Target, 3-dehydroquinate dehydratase from Pseudomonadota: MSKPIYVLNGPNLNLLGEREPEIYGYDTLADIEVRCAARAAQAGMTIDFRQTNFEGEIVEAVHEARRKACGIVINPAGLSFFSVSLLDALKSFAGPKVEVHLTNIHQREPLYHHSLISKTAHAVIAGAGAFGYEIAIDALVHRLVAKAA

Starting minibinder: QKYYLVIITFFEDDPSEEGNPIEAILYDAKNNVLASASVRFKKESEINSKVDAAKKKLEKIYPAASEALGFN

Predicted structure:
Amino acid sequence: MSKPIYVLNGPNLNLLGEREPEIYGYDTLADIEVRCAARAAQAGMTIDFRQTNFEGEIVEAVHEARRKACGIVINPAGLSFFSVSLLDALKSFAGPKVEVHLTNIHQREPLYHHSLISKTAHAVIAGAGAFGYEIAIDALVHRLVAKAA
Amino acid sequence: QKYYLVIITFFEDDPSEEGNPIEAILYDAKNNVLASASVRFKKESEINSKVDAAKKKLEKIYPAASEALGFN
Repeated sequence: MSKPIYVLNGPNLNLLGEREPEIYGYDTLADIEVRCAARAAQAGMTIDFRQTNFEGEIVEAVHEARRKACGIVINPAGLSFFSVSLLDALKSFAGPKVEVHLTNIHQREPLYHHSLISKTAHAVIAGAGAFGYEIAIDALVHRLVAKAA
Repeated sequence: QKYYLVIITFFEDDPSEEGNPIEAILYDAKNNVLASASVRFKKESEINSKVDAAKKKLEKIYPAASEALGFN
């Protein structure tokens, strides 16, 4: 009866697979949830997978995670680059955190080079699209196992 | 896309003397690893320059991926 991994998704990610699928692929957020659940299950873990377009809602989900989650995988989307509120909420969560970006935020535009959220994350994974969530779960599980040992 | 780049930046609790690792991993469209490079950073202000260094290592190993690495 271990606590689940919270997989939190920020604004606009509900449109994955619908908008420009010839460019971004056909994986929807629902497809990603299935992949995350399967990857977590391989390590004996469960997930709680959520998406919101509202900054306050993801902040509240992080607050809930303080009581209910063993770790957080988060794709903050655009919130990554300006939300001090989300950063502060994440700092209040004591467990391991892994940040995911579908696209490579280290590409040329300076606005996207530094996620505020990275200061509190165990790892930041960028550029793997949907596969990046599976990598993030592996990284989180590895950190959880290392801490328990 | 033919190739894509994954950047994994670690923030370890007890990093080595050389700092925290950054892994740059080049994948093909089928998620096979084509090449990887590791660098380390001591300060967060170094991260982007270290990412650039890792990308340059990968381009030398796999020049066909130059666009995916952000050099074009």

Every structure and every effect on binding below is computed, so each is a plausible estimate and none is a measurement.

## Trial 1: N31K

The binder's Asn31, in a loop, rests against target Phe131. What does N31K do to the starting design?

The edit is predicted to be neutral, and the start remains the current lead. Lys31 keeps the Phe131 contact but lies near the target's Arg35, also positive, so its charge seems to offer nothing here.

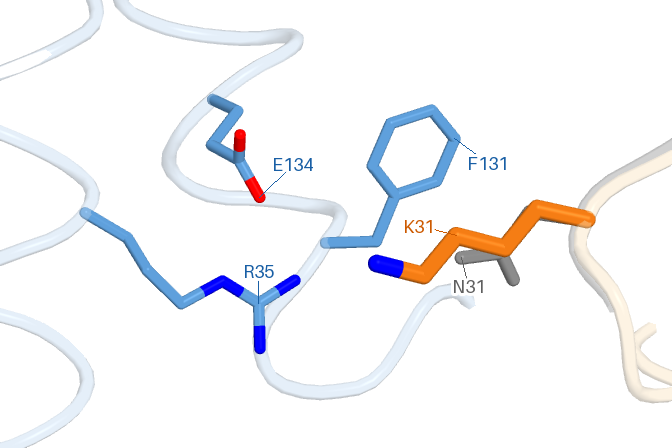
N31K beside Arg35, Phe131 and Glu134, with the old side chain gray, the new one orange and target residues blue. Only one of the repeated predictions is pictured each time, with dashes for its possible hydrogen bonds; only those that persist from model to model count as bonds in the text.

## Trial 2: V6W

Val6, on the binder's first strand, touches target Ala128. How does V6W fare?

Computed binding goes down, and Val6 stays. The tryptophan cannot be placed reliably, so its contacts are unknown. It may simply be too bulky for this spot.

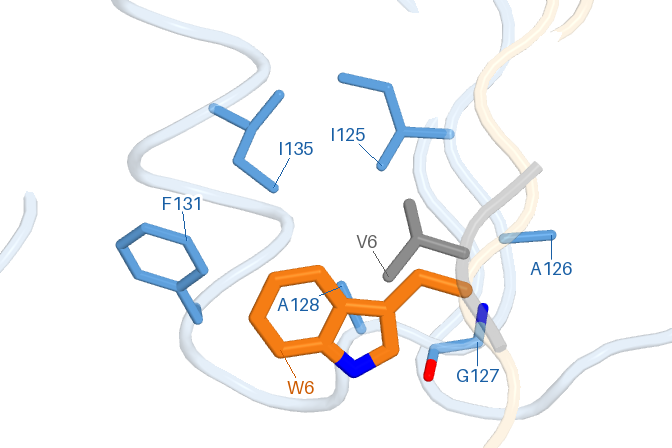
V6W with target residues Ile125 to Ala128, Phe131 and Ile135.

## Trial 3: F10W

Further along that strand, binder Phe10 lies against target Ala123. What follows from F10W?

Computed binding rises sharply, and this variant becomes the current lead. Trp10 keeps Ala123 and also reaches the target's His122 and Ala139. The larger ring probably buries more surface by spanning from the target's strand to a neighboring helix.

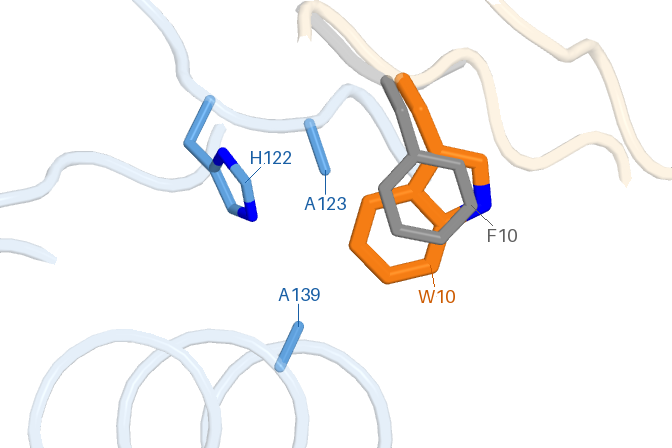
F10W with target His122, Ala123 and Ala139.

## Trial 4: V6A and N48L

Binder Val6 touches target Ala128, while Asn48, in the binder's helix, hydrogen-bonds to target His106 and leans on His113. What happens when V6A and N48L come together?

The pair is predicted to be beneficial, and both edits are carried forward. Ala6 still touches Ala128. Leu48 gives up the hydrogen bond and nestles among target His106, His113 and His114, and binder Tyr27 gains target Ile135. Histidine rings can make good surfaces for a nonpolar side chain, but neither edit can be credited alone.

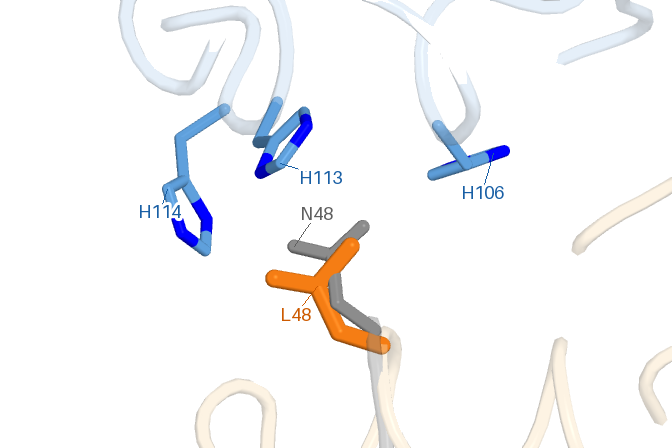
N48L with target His106, His113 and His114.

## Trial 5: L5N

Leu5, on the binder's first strand, only grazes target Asn104 and Ala126 to Ala128. Does L5N matter?

It scores below the current lead and is dropped. Asn5 still brushes Ala126 to Ala128, but binder Ala6 loses its contact with Ala128. Asparagine is polar and a poor strand former, so it may unsettle this stretch.

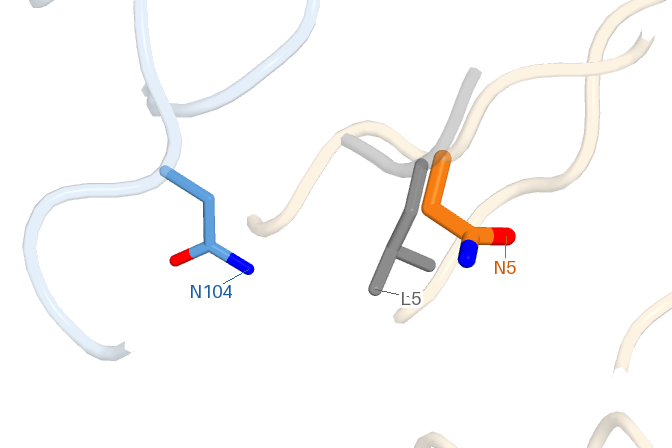
L5N with target Asn104.

## Trial 6: W10K

In the current lead, binder Trp10 covers target Ala123 and Ala139. What is the effect of W10K?

The edit is predicted to be strongly deleterious, so Trp10 stays. Lys10 only skims target His122 and Ala123, while binder Ala6 and Leu48 lose target Ala128 and His114, respectively. A slender, charged chain presumably cannot replace a broad ring on this nonpolar patch.

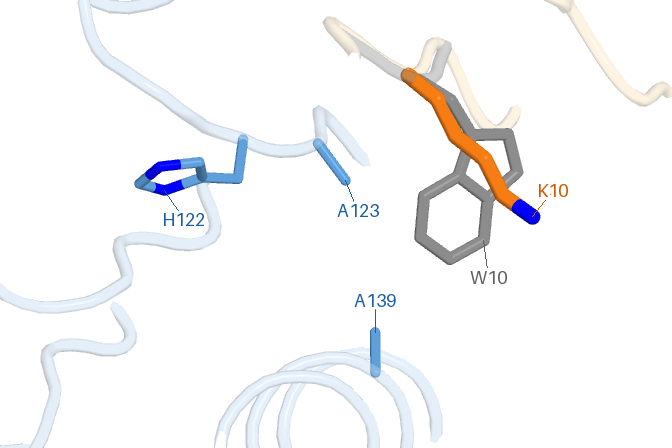
W10K with target His122, Ala123 and Ala139.

## Trial 7: Y27M

Tyr27, on the binder's second strand, sits against target Phe131 and Ile135. How does Y27M compare?

It scores about level with the current lead, which keeps its tyrosine. Met27 touches target Ala128 and Phe131. Elsewhere, binder Trp10 gains target His122, and binder Tyr4 loses Ala128. A long hydrophobic chain can apparently stand in for the ring.

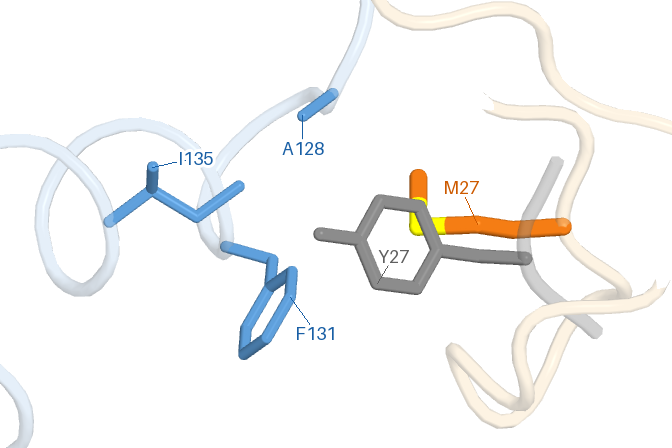
Y27M with target Ala128, Phe131 and Ile135.

## Trial 8: Y27G

With binder Tyr27 still against target Phe131 and Ile135, what does Y27G do?

Computed binding falls, and the edit is discarded. Gly27 has no lasting contact with the target, and binder Leu48 loses target His114. The likely cost is the missing hydrophobic cover, perhaps along with a more flexible strand.

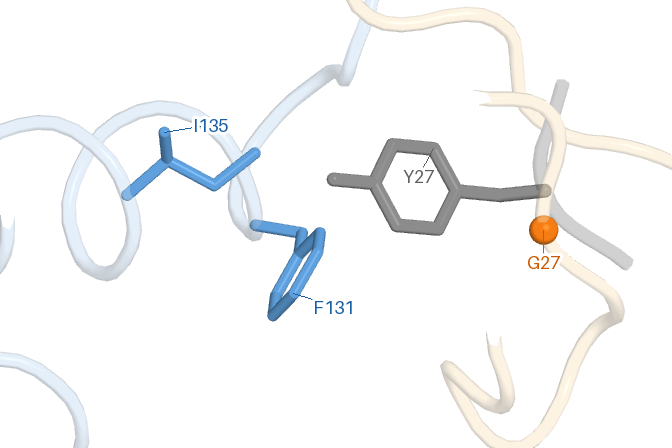
Y27G with target Phe131 and Ile135.

## Trial 9: Y27V and V51A

Binder Tyr27 meets target Phe131 and Ile135, and Val51, in the binder's helix, meets target His106. What comes of combining Y27V and V51A?

The pair is predicted to be deleterious, and neither edit is kept. Val27 reaches only Phe131, Ala51 still touches His106, and binder Leu48 loses target His114. Binder Phe71 gains contacts with target Tyr24 and Gly25 and a backbone hydrogen bond to Asn104. The smaller side chains probably fill the interface less well, though their effects cannot be separated.

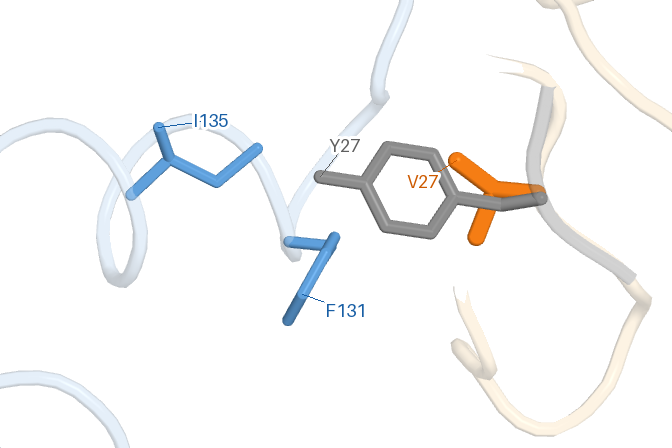
Y27V with target Phe131 and Ile135.

## Trial 10: F71L

In the current lead, Phe71 lies in the binder's terminal loop with no persistent target contact. What does F71L change?

Computed binding is essentially unchanged, and Phe71 stays. Leu71 finds no stable partner either, which may explain the indifference. Binder Trp10 gains target His122, while binder Asp13 loses a salt bridge to target Lys147 and binder Leu48 loses target His114.

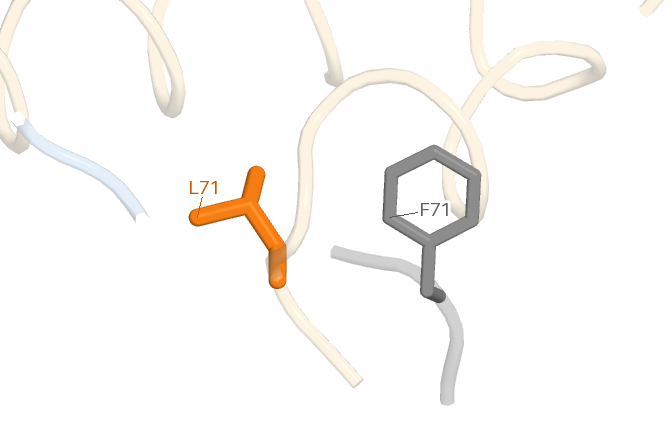
F71L, with the old binder laid onto the new pose and no target residue near enough to draw.

## Trial 11: L5H and W10S

Binder Leu5 grazes target Asn104 and Ala126 to Ala128, and binder Trp10 covers target Ala123 and Ala139. Where do L5H and W10S together leave the design?

It scores below the current lead and is set aside. His5 hydrogen-bonds to target Asn104 and Gln107, and binder Lys55 also bonds to Gln107. Ser10, however, hardly reaches target His122 and Ala123, and binder Phe11, Asp13 and Leu48 lose side-chain contacts with target His122, Lys147 and His114, respectively. Losing the tryptophan plausibly outweighs the new bonds, although neither edit is tested alone.

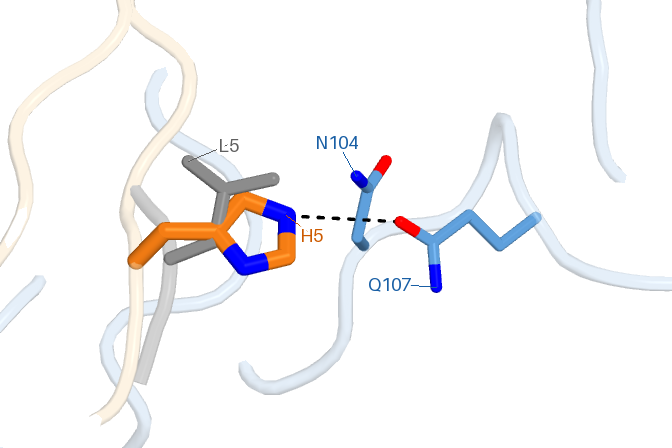
L5H with target Asn104 and Gln107.

## Trial 12: L69P

Leu69, in the binder's terminal loop, makes a backbone hydrogen bond to target Gln107. How does L69P turn out?

It is predicted to be beneficial and joins the current lead. Pro69 has no steady hold on the target, but neighboring Gly70 gains a backbone hydrogen bond to target Asn104, while binder Ala6 slips from target Ala128. Proline restricts the backbone and may set the loop in a useful shape.

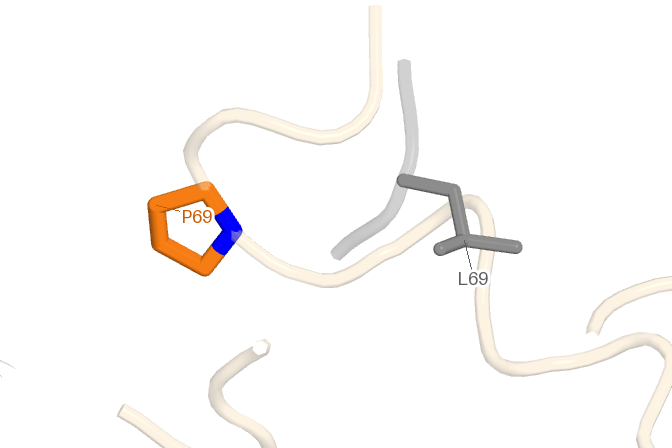
L69P, with the old binder overlaid on the new pose and no target residue close enough to show.

## Trial 13: D13Y and G70T

In the binder's loops, Asp13 forms a salt bridge with target Arg143, and the Gly70 backbone bonds to target Asn104. What results from D13Y with G70T?

Computed binding drops steeply, and both edits are rejected. Tyr13 has no stable target contact, and Thr70 only brushes target Asn104 and Gln107. Binder Glu12 takes over the bridge to Arg143, and binder Phe11 and Phe71 gain target Val124 and Tyr24, respectively, without rescuing the design. The cause could be the lost charge, the lost backbone freedom of glycine, or both.

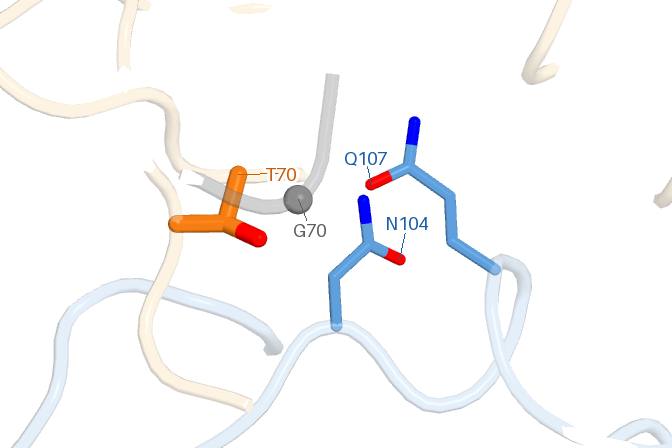
G70T with target Asn104 and Gln107.

## Trial 14: L5N

Binder Leu5 now makes only glancing contact with target Ala126 to Ala128. What does L5N do with Pro69 in place?

It scores far below the current lead, and Leu5 stays. Asn5 grazes the same residues, so the contacts do not explain the drop. Leucine may instead support the binder's own strand or fold.

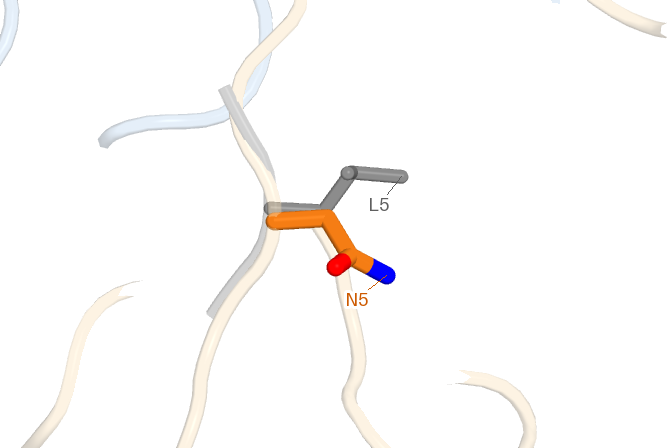
L5N, with no target residue near enough to draw.

## Trial 15: N31K

Binder Asn31 still rests against target Phe131. How does N31K fare in the current lead?

Computed binding goes up, and the edit is kept. Lys31 touches Phe131 and lies near target Arg35 as in trial 1, but now also forms a salt bridge with target Glu134. Binder Leu5 gains a backbone hydrogen bond with target Ala128. The intervening edits may have positioned the binder so that the lysine can reach an acidic partner.

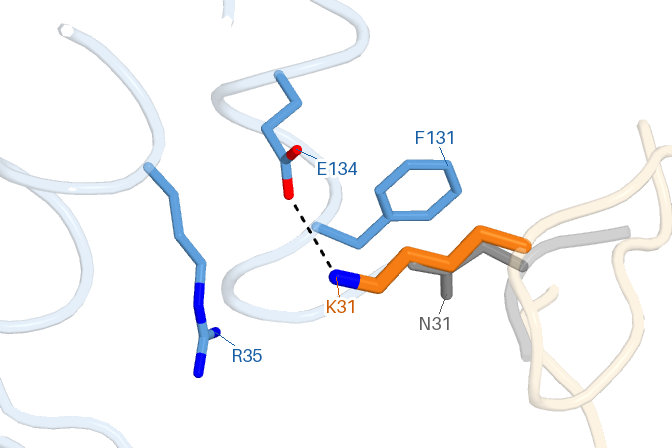
N31K with target Arg35, Phe131 and Glu134.

## Trial 16: I7N

Ile7, on the binder's first strand, pairs backbone to backbone with target Ala126. What is the effect of I7N?

The edit is predicted to be highly deleterious and is not kept. Asn7 makes the same hydrogen bond, so the contacts leave the loss unexplained. Isoleucine, hydrophobic and well suited to strands, may hold this segment in shape for pairing.

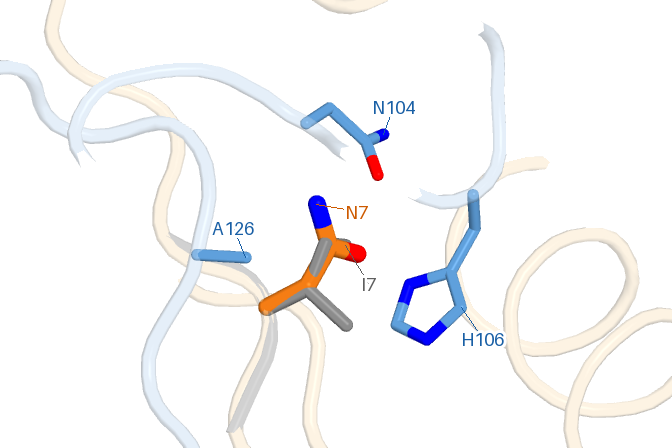
I7N with target Asn104, His106 and Ala126.

## Trial 17: A6I

Binder Ala6 lightly brushes target Ala126, Ala128 and Ile135. What does A6I bring?

Computed binding goes far down, and Ala6 stays. Ile6 presses against target Ala128, Phe131 and Ile135, but hydrogen bonds are lost from binder Leu5 to target Ala128 and from binder Lys55 to target Gln107. The added bulk probably wedges the partners apart, which would also fit the V6W result.

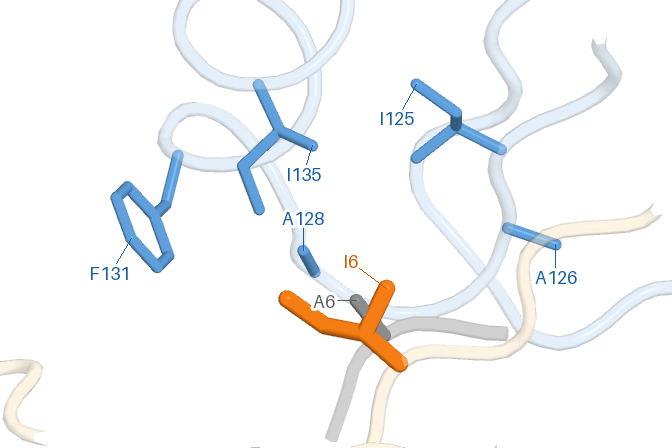
A6I with target Ile125, Ala126, Ala128, Phe131 and Ile135.

## What the predictions favor

The best design overall comes from trial 15 and carries V6A, F10W, N31K, N48L and L69P. Its computed binding is far above that of the start, and its interface is predicted with confidence.

Final sequence: QKYYLAIITWFEDDPSEEGNPIEAILYDAKKNVLASASVRFKKESEILSKVDAAKKKLEKIYPAASEAPGFN

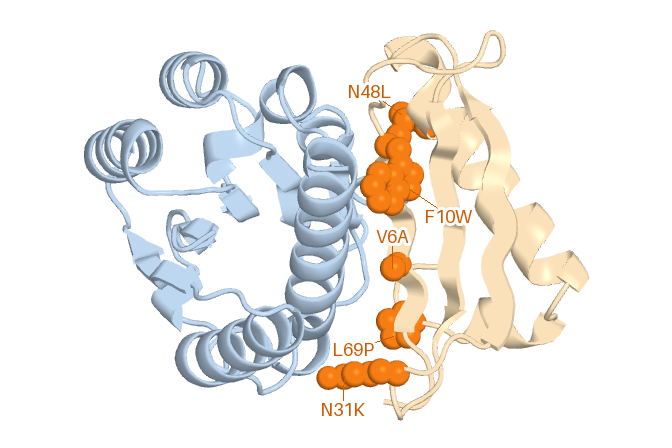
The final complex, with the target pale blue, the binder pale orange and side chains that differ from the start as orange spheres.

The predictions favor a binder that pairs with the target's backbone from His122 to Ala128, through binder Leu5, Ile7, Thr9 and Phe11. Along this stretch they prefer hydrophobic residues at binder positions 5 and 7, a small one at 6 and, above all, tryptophan at 10, over target Ala123 and Ala139.

Around that strand, binder position 27 does best with a long or aromatic hydrophobic side chain against target Phe131, and lysine at binder position 31 appears to help when it reaches target Glu134. The best design also sets Leu48 and Val51 against target His106, bridges Asp13 to target Arg143 and Lys147, and has Pro69 beside Gly70, which bonds to target Asn104. Of these binder positions, only 69 is tested alone.

The predictions argue against asparagine at binder positions 5 and 7, bulk at 6, lysine and probably serine at 10, glycine at 27, and D13Y combined with G70T.